The starting design was a nanobody modelled against a DUF4367 domain-containing protein from Paenibacillus.

Target sequence: MKKYILLILLVFAASGNTCSASPQVTEKILHETQVKFKPIYLEVPKTWKVVTKTYKTQYIISYFSSDDDFILGLVEQNSDNKKIDSSKSPTASTYTLNSITYHYYPYVGEAKGGALYWIDDGVYFDMDSHKLTKDEMINLAQTI

Starting nanobody: EVQLVESGGGLVQAGGSLRLSCVASGIEFDFFFHAWYRQPPGNERDWVATIVDEFKSYADSVKGRFTVSRDNAKNTLYLQMNSLEPEDTATYYCWDKINRIWGQGTLVTVSS

Predicted starting complex, target first:
Amino acid sequence: MKKYILLILLVFAASGNTCSASPQVTEKILHETQVKFKPIYLEVPKTWKVVTKTYKTQYIISYFSSDDDFILGLVEQNSDNKKIDSSKSPTASTYTLNSITYHYYPYVGEAKGGALYWIDDGVYFDMDSHKLTKDEMINLAQTI
Amino acid sequence: EVQLVESGGGLVQAGGSLRLSCVASGIEFDFFFHAWYRQPPGNERDWVATIVDEFKSYADSVKGRFTVSRDNAKNTLYLQMNSLEPEDTATYYCWDKINRIWGQGTLVTVSS
């Protein structure tokens, strides 16, 4: 039987700095939080392979070519109070398509790729690729 | 508070080998989705290798020479670099997609 040893203290800031000085939270607790929606898959070529892992409150969905080359990763979680603010990144851009605003952060130095974030129907999405162009990533994001 | 700390960089002659480590300090990680990047001096950061669960993928320039692996019991991600070339000279960074964090980098210098 495999199970995650959960637990982590998170230091995370929504737009700045949040330090969480956790008390020690070292526990073999049964702290498994199920995601409250079913995983949502991109429409991809049939030859691609898909690996899905549930981790805490997230789905981590990874897509590979038929030759096992990594193509992209997609993280899905409830959008609970999340906001996407790309205005502080000088290279970020936004696109609004079909009433959804996509926030794109290009990887510096890459010929292709970046991170693409959006919120749709209460789900927060985080897509990464260094194989796909921005337009290819947005086109895939629209298949959801 | 979680940090990724790379180590194992240094000066090595062409043809040599190095093994880089990326250790998560603080609370236990699930090393599920990780990557190595490198930034050559005066150049932009470039992708090297990705490991997702048991799947591994490599940039064409390092295929057959570099191997990514991990040991979750030790909270450590590895990059084994063989047959090093001067063009491999860079600062190497590990990256964790789940937590969206980078390490501080470790410098590899390959002399001819």
């Amino acid at each position: 039987m495999k199970k995650y040893i959960l637990l982590i203290l998170l230091v995370f800031a929504a737009s700045g700095n949040t330090c969480s000085a956790s008390p020690q939270v070292t526990e073999k607790i049964l702290h498994e939080t199920q995601v409250k929606f079913k995983p949502i898959y991109l429409e991809v070529p049939k030859t691609w392979k898909v690996v899905t892992k549930t981790y805490k409150t997230q789905y981590i969905i990874s897509y590979f070519s038929s030759d096992d080359d990594f193509i992209l990763g997609l993280v899905e979680q409830n959008s609970d109070n999340k906001k996407i603010d790309s205005s502080k990144s000088p290279t970020a851009s936004t696109y609004t398509l079909n009433s959804i605003t996509y926030h794109y952060y290009p990887y510096v130095g890459e010929a292709k790729g970046g991170a693409l974030y959006w919120i749709d129907d209460g789900v927060y999405f985080d897509m990464d690729s260094h194989k796909l162009t921005k337009d290819e990533m947005i086109n895939l994001a629209q298949t959801i | 508070e979680v940090q990724l700390v790379e180590s194992g960089g240094g000066l090595v002659q062409a043809g040599g080998s190095l093994r880089l480590s990326c250790v998560a300090s603080g609370i236990e990680f699930d090393f599920f989705f990780h990557a190595w990047y490198r930034q050559p001096p005066g150049n932009e950061r470039d992708w090297v290798a990705t490991i997702v669960d048991e799947f591994k993928s490599y940039a064409d320039s390092v295929k057959g020479r570099f191997t990514v692996s991990r040991d979750n019991a030790k909270n450590t991600l590895y990059l084994q670099m063989n047959s090093l070339e001067p063009e491999d000279t860079a600062t190497y960074y590990c990256w964790d997609k789940i937590n969206r964090i980078w390490g501080q980098g470790t410098l590899v210098t390959v002399s001819s």

The nanobody, numbered sequentially, lay across the target's strands and adjoining loops. CDR1 reached target Lys53 and Tyr55, CDR2 covered target Phe64 and Phe70, and CDR3 formed salt bridges with target Asp126 and Asp128. Framework residues met target Val108 to Glu110, His130 and Lys131. All structures, and all gains or losses in binding, were computed rather than measured. Below, residues belong to the nanobody unless assigned to the target.

## Mutant 1

Thr50Arg/Val52Ile/Trp95Phe/Ile98Thr was predicted to diminish binding sharply. In CDR2, Thr50 and Val52 had rested against target Phe70, while in CDR3, Trp95 had met target Asp128 and Ile98 target Tyr55 and Ile60. A long, charged arginine may have fitted poorly beside Phe70, but no reliable pose emerged to support this.

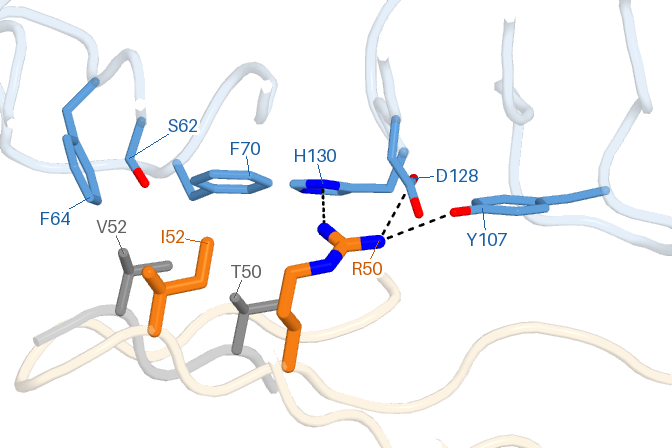
Val52Ile and Thr50Arg near target Phe64, Phe70 and Tyr107, with old side chains gray, new ones orange and target residues blue. These views use one predicted model apiece and draw its polar contacts as dashes; the description keeps to bonds found in a majority of the models.

## Mutant 2

Asp30Val/Thr50Met left predicted binding about the same. Valine in CDR1 gave up a salt bridge to target Lys53. The pose shifted, Met50 met target Tyr107 in place of Phe70, and Arg100 gained a hydrogen bond to target Gln77, so gains may have offset losses. The parent sequence was retained.

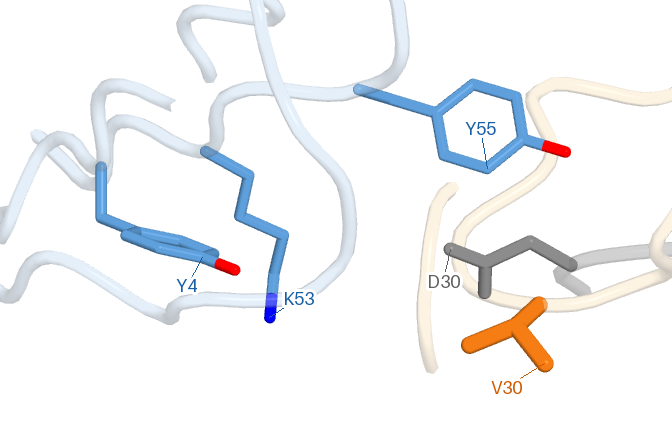
Asp30Val with target Lys53 and Tyr55.

## Mutant 3

For Phe32Glu/Ser57Tyr/Lys97Asn/Ile98Tyr, the prediction was greatly diminished binding. The mutant could not be placed with confidence. Neutral Asn97 could not replace the salt bridges from Lys97 to target Asp126 and Asp128, and tyrosine may have been too bulky where Ser57 had bonded to the backbone of target Phe70. Neither effect was isolated.

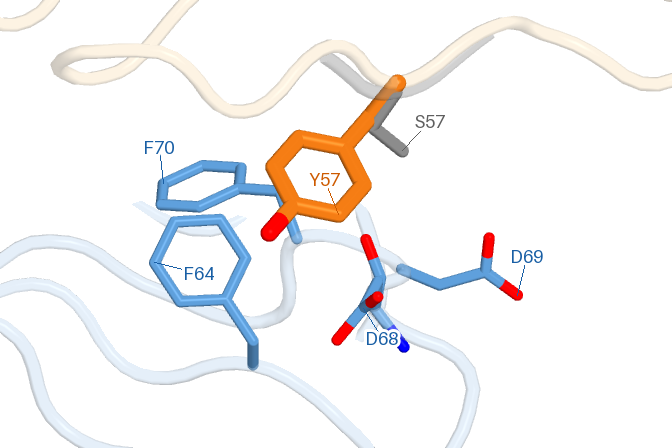
Ser57Tyr laid onto the earlier pose, near target Asp69 and Phe70.

## Mutant 4

Glu28Asp/Phe33Tyr/Lys56Thr/Lys97Arg was predicted to boost binding and became the parent sequence. Tyr33 in CDR1 stayed against target Phe70 and added a hydrogen bond to target Asp128. Arg97 kept both salt bridges and also bonded to the backbone of target Asp126. Thr56 paired backbone to backbone with target Phe70, and Asp28 reached target His31. Any of these polar contacts could have contributed.

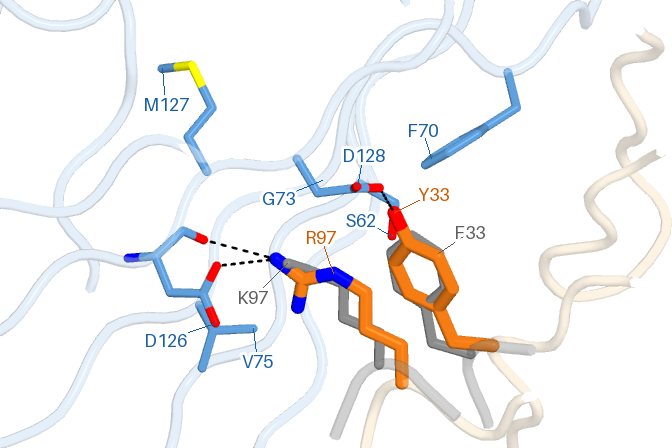
Lys97Arg and Phe33Tyr with target Phe70, Asp126 and Asp128.

## Mutant 5

Asp53Glu/Arg97Gln diminished predicted binding. Glu53 in CDR2 preserved a salt bridge to target Lys53, but uncharged Gln97 lost those to target Asp126 and Asp128. Tyr33 also lost its bond to that Asp128. Leaving the acidic pair with fewer partners was the likelier cause.

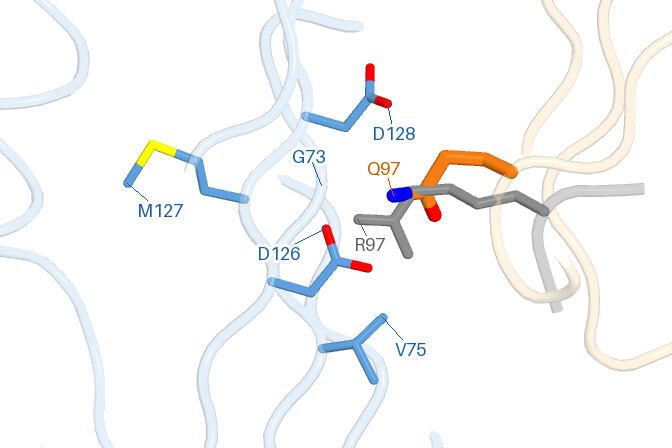
Arg97Gln with target Asp126 and Asp128.

## Mutant 6

His34Met/Phe55Lys was expected to boost binding, and both mutations were carried forward. Position 34 in CDR1 had no persistent target contact before or after. Lys55 in CDR2 lay against target Phe64 and Asp68, as phenylalanine had, and its charge may have better suited that acidic loop. Elsewhere, Phe31 gained contact with target Tyr55, and Tyr33 bonded to the backbone of target Gly73.

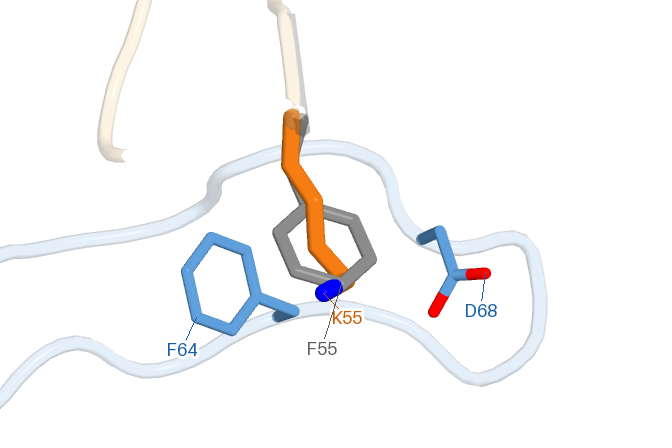
Phe55Lys with target Phe64 and Asp68.

## Mutant 7

Tyr33Trp/Lys55Glu was predicted to diminish binding severely. The larger Trp33 reached target Ile60 and Val75 but lost contact with target Phe70 and both of the tyrosine's hydrogen bonds. Glu55 no longer touched target Asp68, possibly through charge repulsion. The framework bond from Tyr37 to target His130 also disappeared.

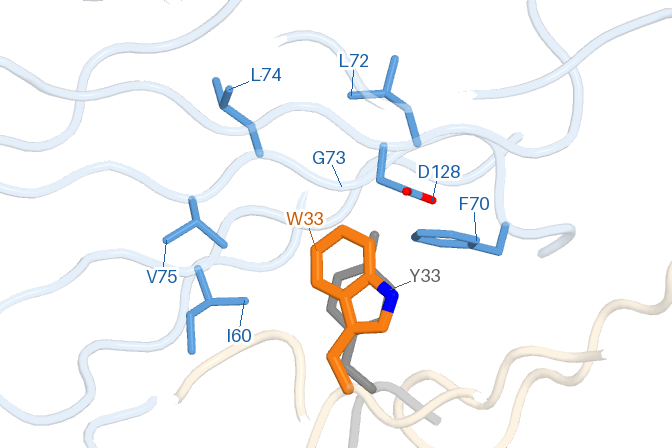
Tyr33Trp with target Ile60, Phe70, Val75 and Asp128.

## Mutant 8

With Phe31Tyr/Tyr33Ile, predicted binding was much diminished. Tyr31 in CDR1 remained against target Lys53 and Tyr55, whereas Ile33 only grazed target Ile60 and Ser62. Lacking a ring and a hydroxyl, isoleucine apparently could not span target Phe70 and Asp128. The pose moved and framework hydrogen bonds were lost.

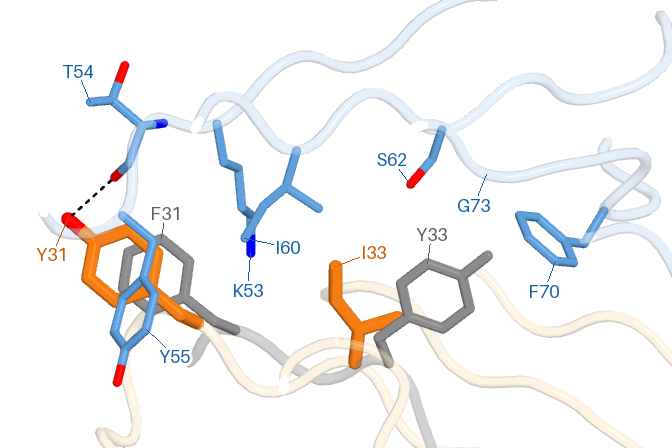
Phe31Tyr and Tyr33Ile with target Lys53, Tyr55, Ile60 and Phe70.

## Mutant 9

Tyr58Glu/Arg100Ile was also predicted to diminish binding greatly. Position 58 in CDR2 lost its backbone bond to target Lys131. In CDR3, Arg100 had lain against target Tyr117 and paired with target Asp126, but Ile100 merely brushed target Gln77 in a shifted pose. Removing a positive charge while adding a negative one probably suited this acidic region poorly.

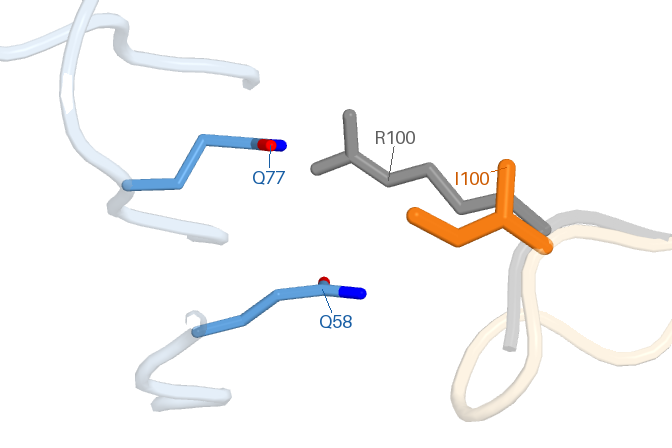
Arg100Ile, with the old binder laid onto the new pose, near target Gln58 and Gln77.

## Mutant 10

Arg100Lys alone boosted predicted binding and entered the parent sequence. Lysine kept the salt bridge to target Asp126 while giving up contact with target Tyr117, suggesting that the charge mattered more than that packing. Asp60 regained a backbone bond to target Glu110 and Tyr33 lost its bond to target Gly73, an exchange that did not clearly explain the gain.

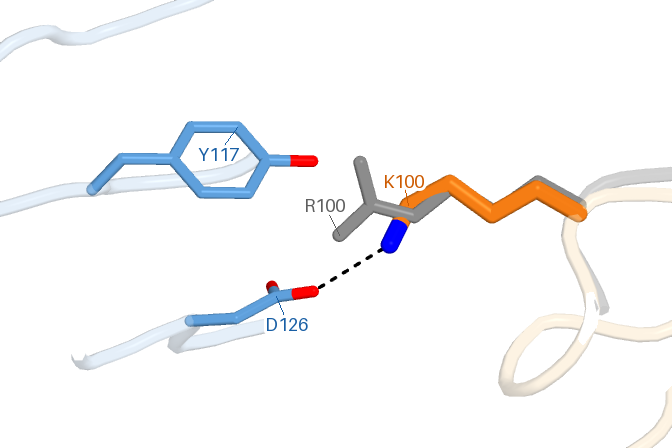
Arg100Lys with target Tyr117 and Asp126.

## Mutant 11

Phe32Tyr was predicted to diminish binding. Phe32 in CDR1 had no lasting target contact in the parent sequence, whereas Tyr32 lay against target Lys53 and Ile60. The salt bridge to that lysine passed from Asp53 to Asp30. The added contact may therefore have disturbed a better arrangement.

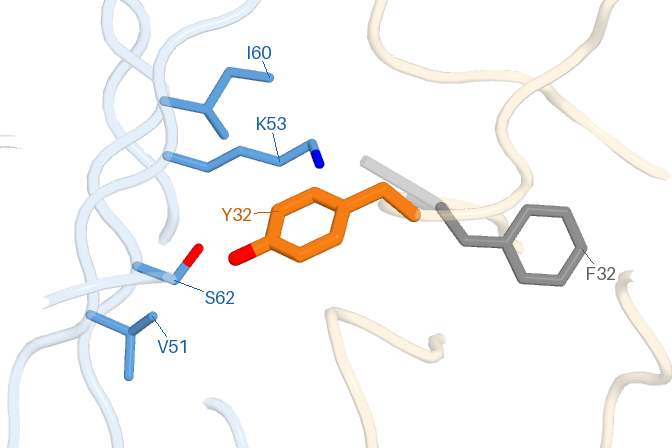
Phe32Tyr with target Lys53 and Ile60.

## Mutant 12

Diminished binding was predicted for Val52Asn/Lys55His. Asn52 traded valine's contacts with target Phe64 and Phe70 for a hydrogen bond to target Ser62, and His55 lost touch with target Asp68. The pose shifted, parting Thr50 from target Phe70. A polar amide was probably a poor cover for the two aromatic rings.

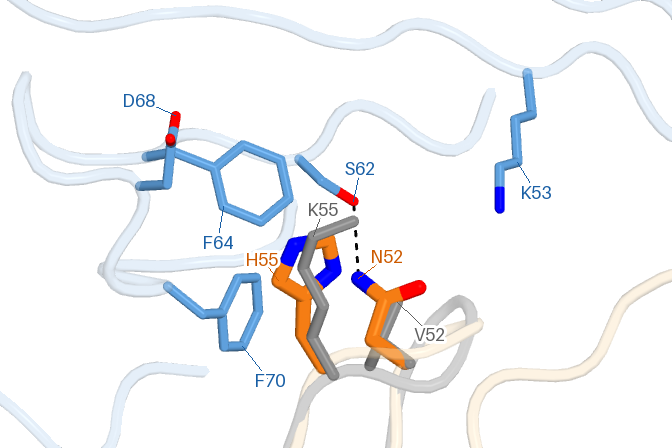
Val52Asn and Lys55His, with the old binder laid onto the new pose, near target Ser62, Phe64, Asp68 and Phe70.

## Mutant 13

Asp28Gln/Tyr33Ile/Thr56Lys/Asn99Ser caused a steep fall in predicted binding. Positions 28 and 99 lost only marginal contacts, and Lys56 lost the backbone pairing with target Phe70. As in mutant 8, Ile33 failed to reach target Phe70 or Asp128 and the pose changed, making it the leading suspect.

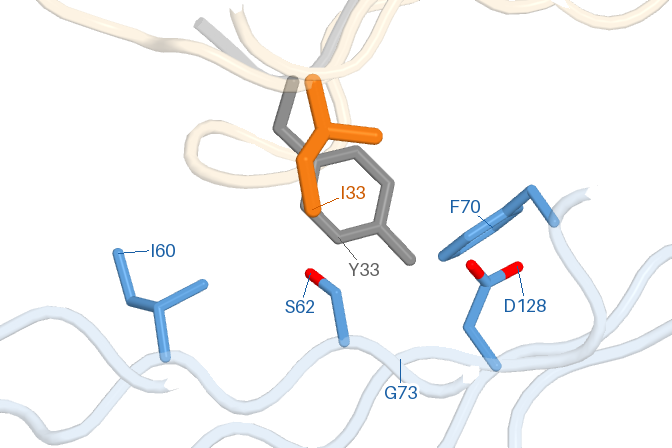
Tyr33Ile with target Ile60, Ser62, Phe70 and Asp128.

## Mutant 14

The single reversion Tyr33Phe was predicted to diminish binding. The ring still sat against target Phe70 and Gly73, but the hydrogen bond to target Asp128 was gone. This comparison isolated the hydroxyl and suggested that it had contributed to the gain in mutant 4.

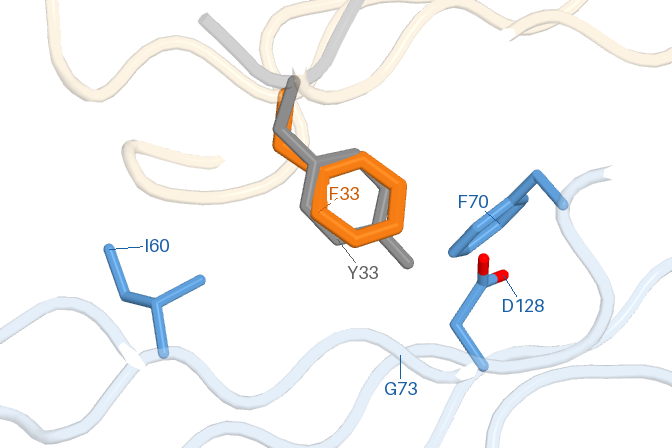
Tyr33Phe with target Phe70, Gly73 and Asp128.

## Mutant 15

Thr56Val was predicted to leave binding essentially unchanged. Valine, similar in shape but lacking a hydroxyl, lost the backbone pairing with target Phe70 and only skimmed target Asp69. That pairing thus appeared dispensable, although the parent sequence kept threonine.

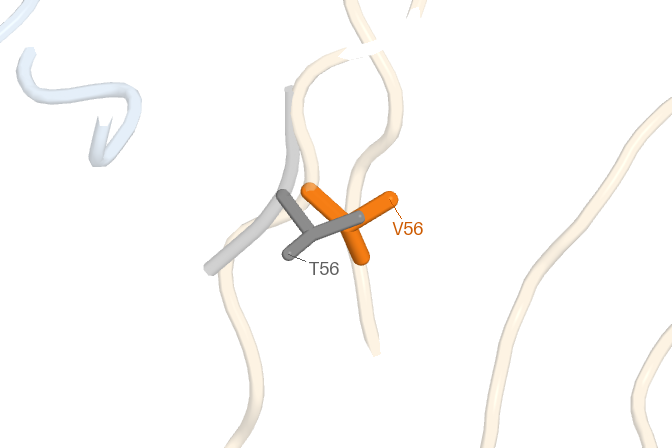
Thr56Val, with no target residue close enough to be drawn.

## Mutant 16

Phe29Thr/Lys55Gly was predicted to boost binding and was adopted. Position 29 in CDR1 made no regular target contact in either form, and Gly55 kept only faint contact with target Phe64, Asp68 and Phe70. Meanwhile Tyr33 reached target Ile60, and Asn99 packed against and hydrogen-bonded to target Tyr55. The benefit may have been indirect, perhaps through loops settling differently.

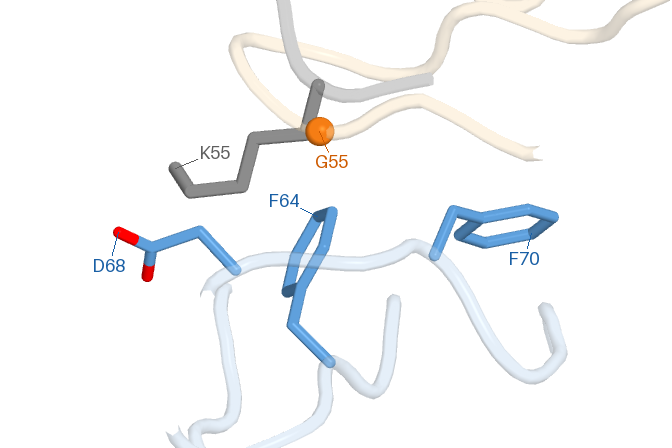
Lys55Gly with target Phe64, Asp68 and Phe70.

## What the predictions favored

Mutant 16 was the best design overall, with a confidently modelled interface and far stronger predicted binding than the start. It carried Glu28Asp/Phe29Thr/Phe33Tyr/His34Met/Phe55Gly/Lys56Thr/Lys97Arg/Arg100Lys.

Final nanobody: EVQLVESGGGLVQAGGSLRLSCVASGIDTDFFYMAWYRQPPGNERDWVATIVDEGTSYADSVKGRFTVSRDNAKNTLYLQMNSLEPEDTATYYCWDRINKIWGQGTLVTVSS

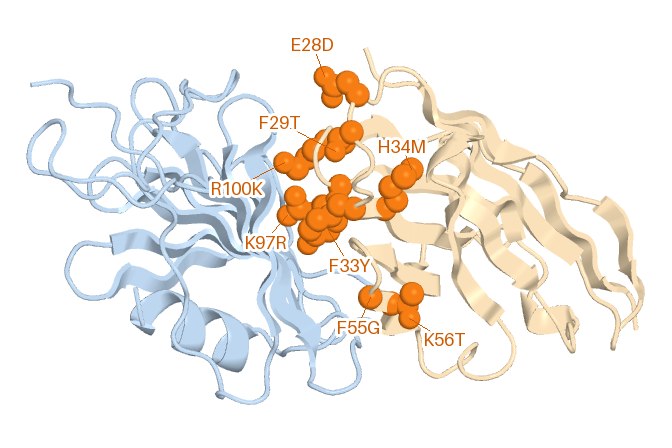
The final complex, with the target pale blue, the nanobody pale orange and side chains that differ from the start as orange spheres.

The predictions favored tyrosine at position 33, with its ring against target Phe70 and its hydroxyl bonded to target Asp128. They also favored positive charges facing the target's Asp126 and Asp128, with arginine at 97 and lysine rather than arginine at 100. Compact Thr50 and Val52 covered the target's Phe70 and Phe64 patch, and hydrophobic Phe31 and Ile98 flanked target Ile60. Framework Tyr37 and Trp47 held target His130. Position 55 needed neither bulk nor charge, and position 56 accepted threonine or valine.

The clearest things to avoid, each tested alone, were removing the hydroxyl at 33 and adding one at 32. On evidence from combined mutations, the predictions also disfavored isoleucine or tryptophan at 33, uncharged residues at 97 or 100, asparagine at 52, and an acidic side chain beside target Asp68.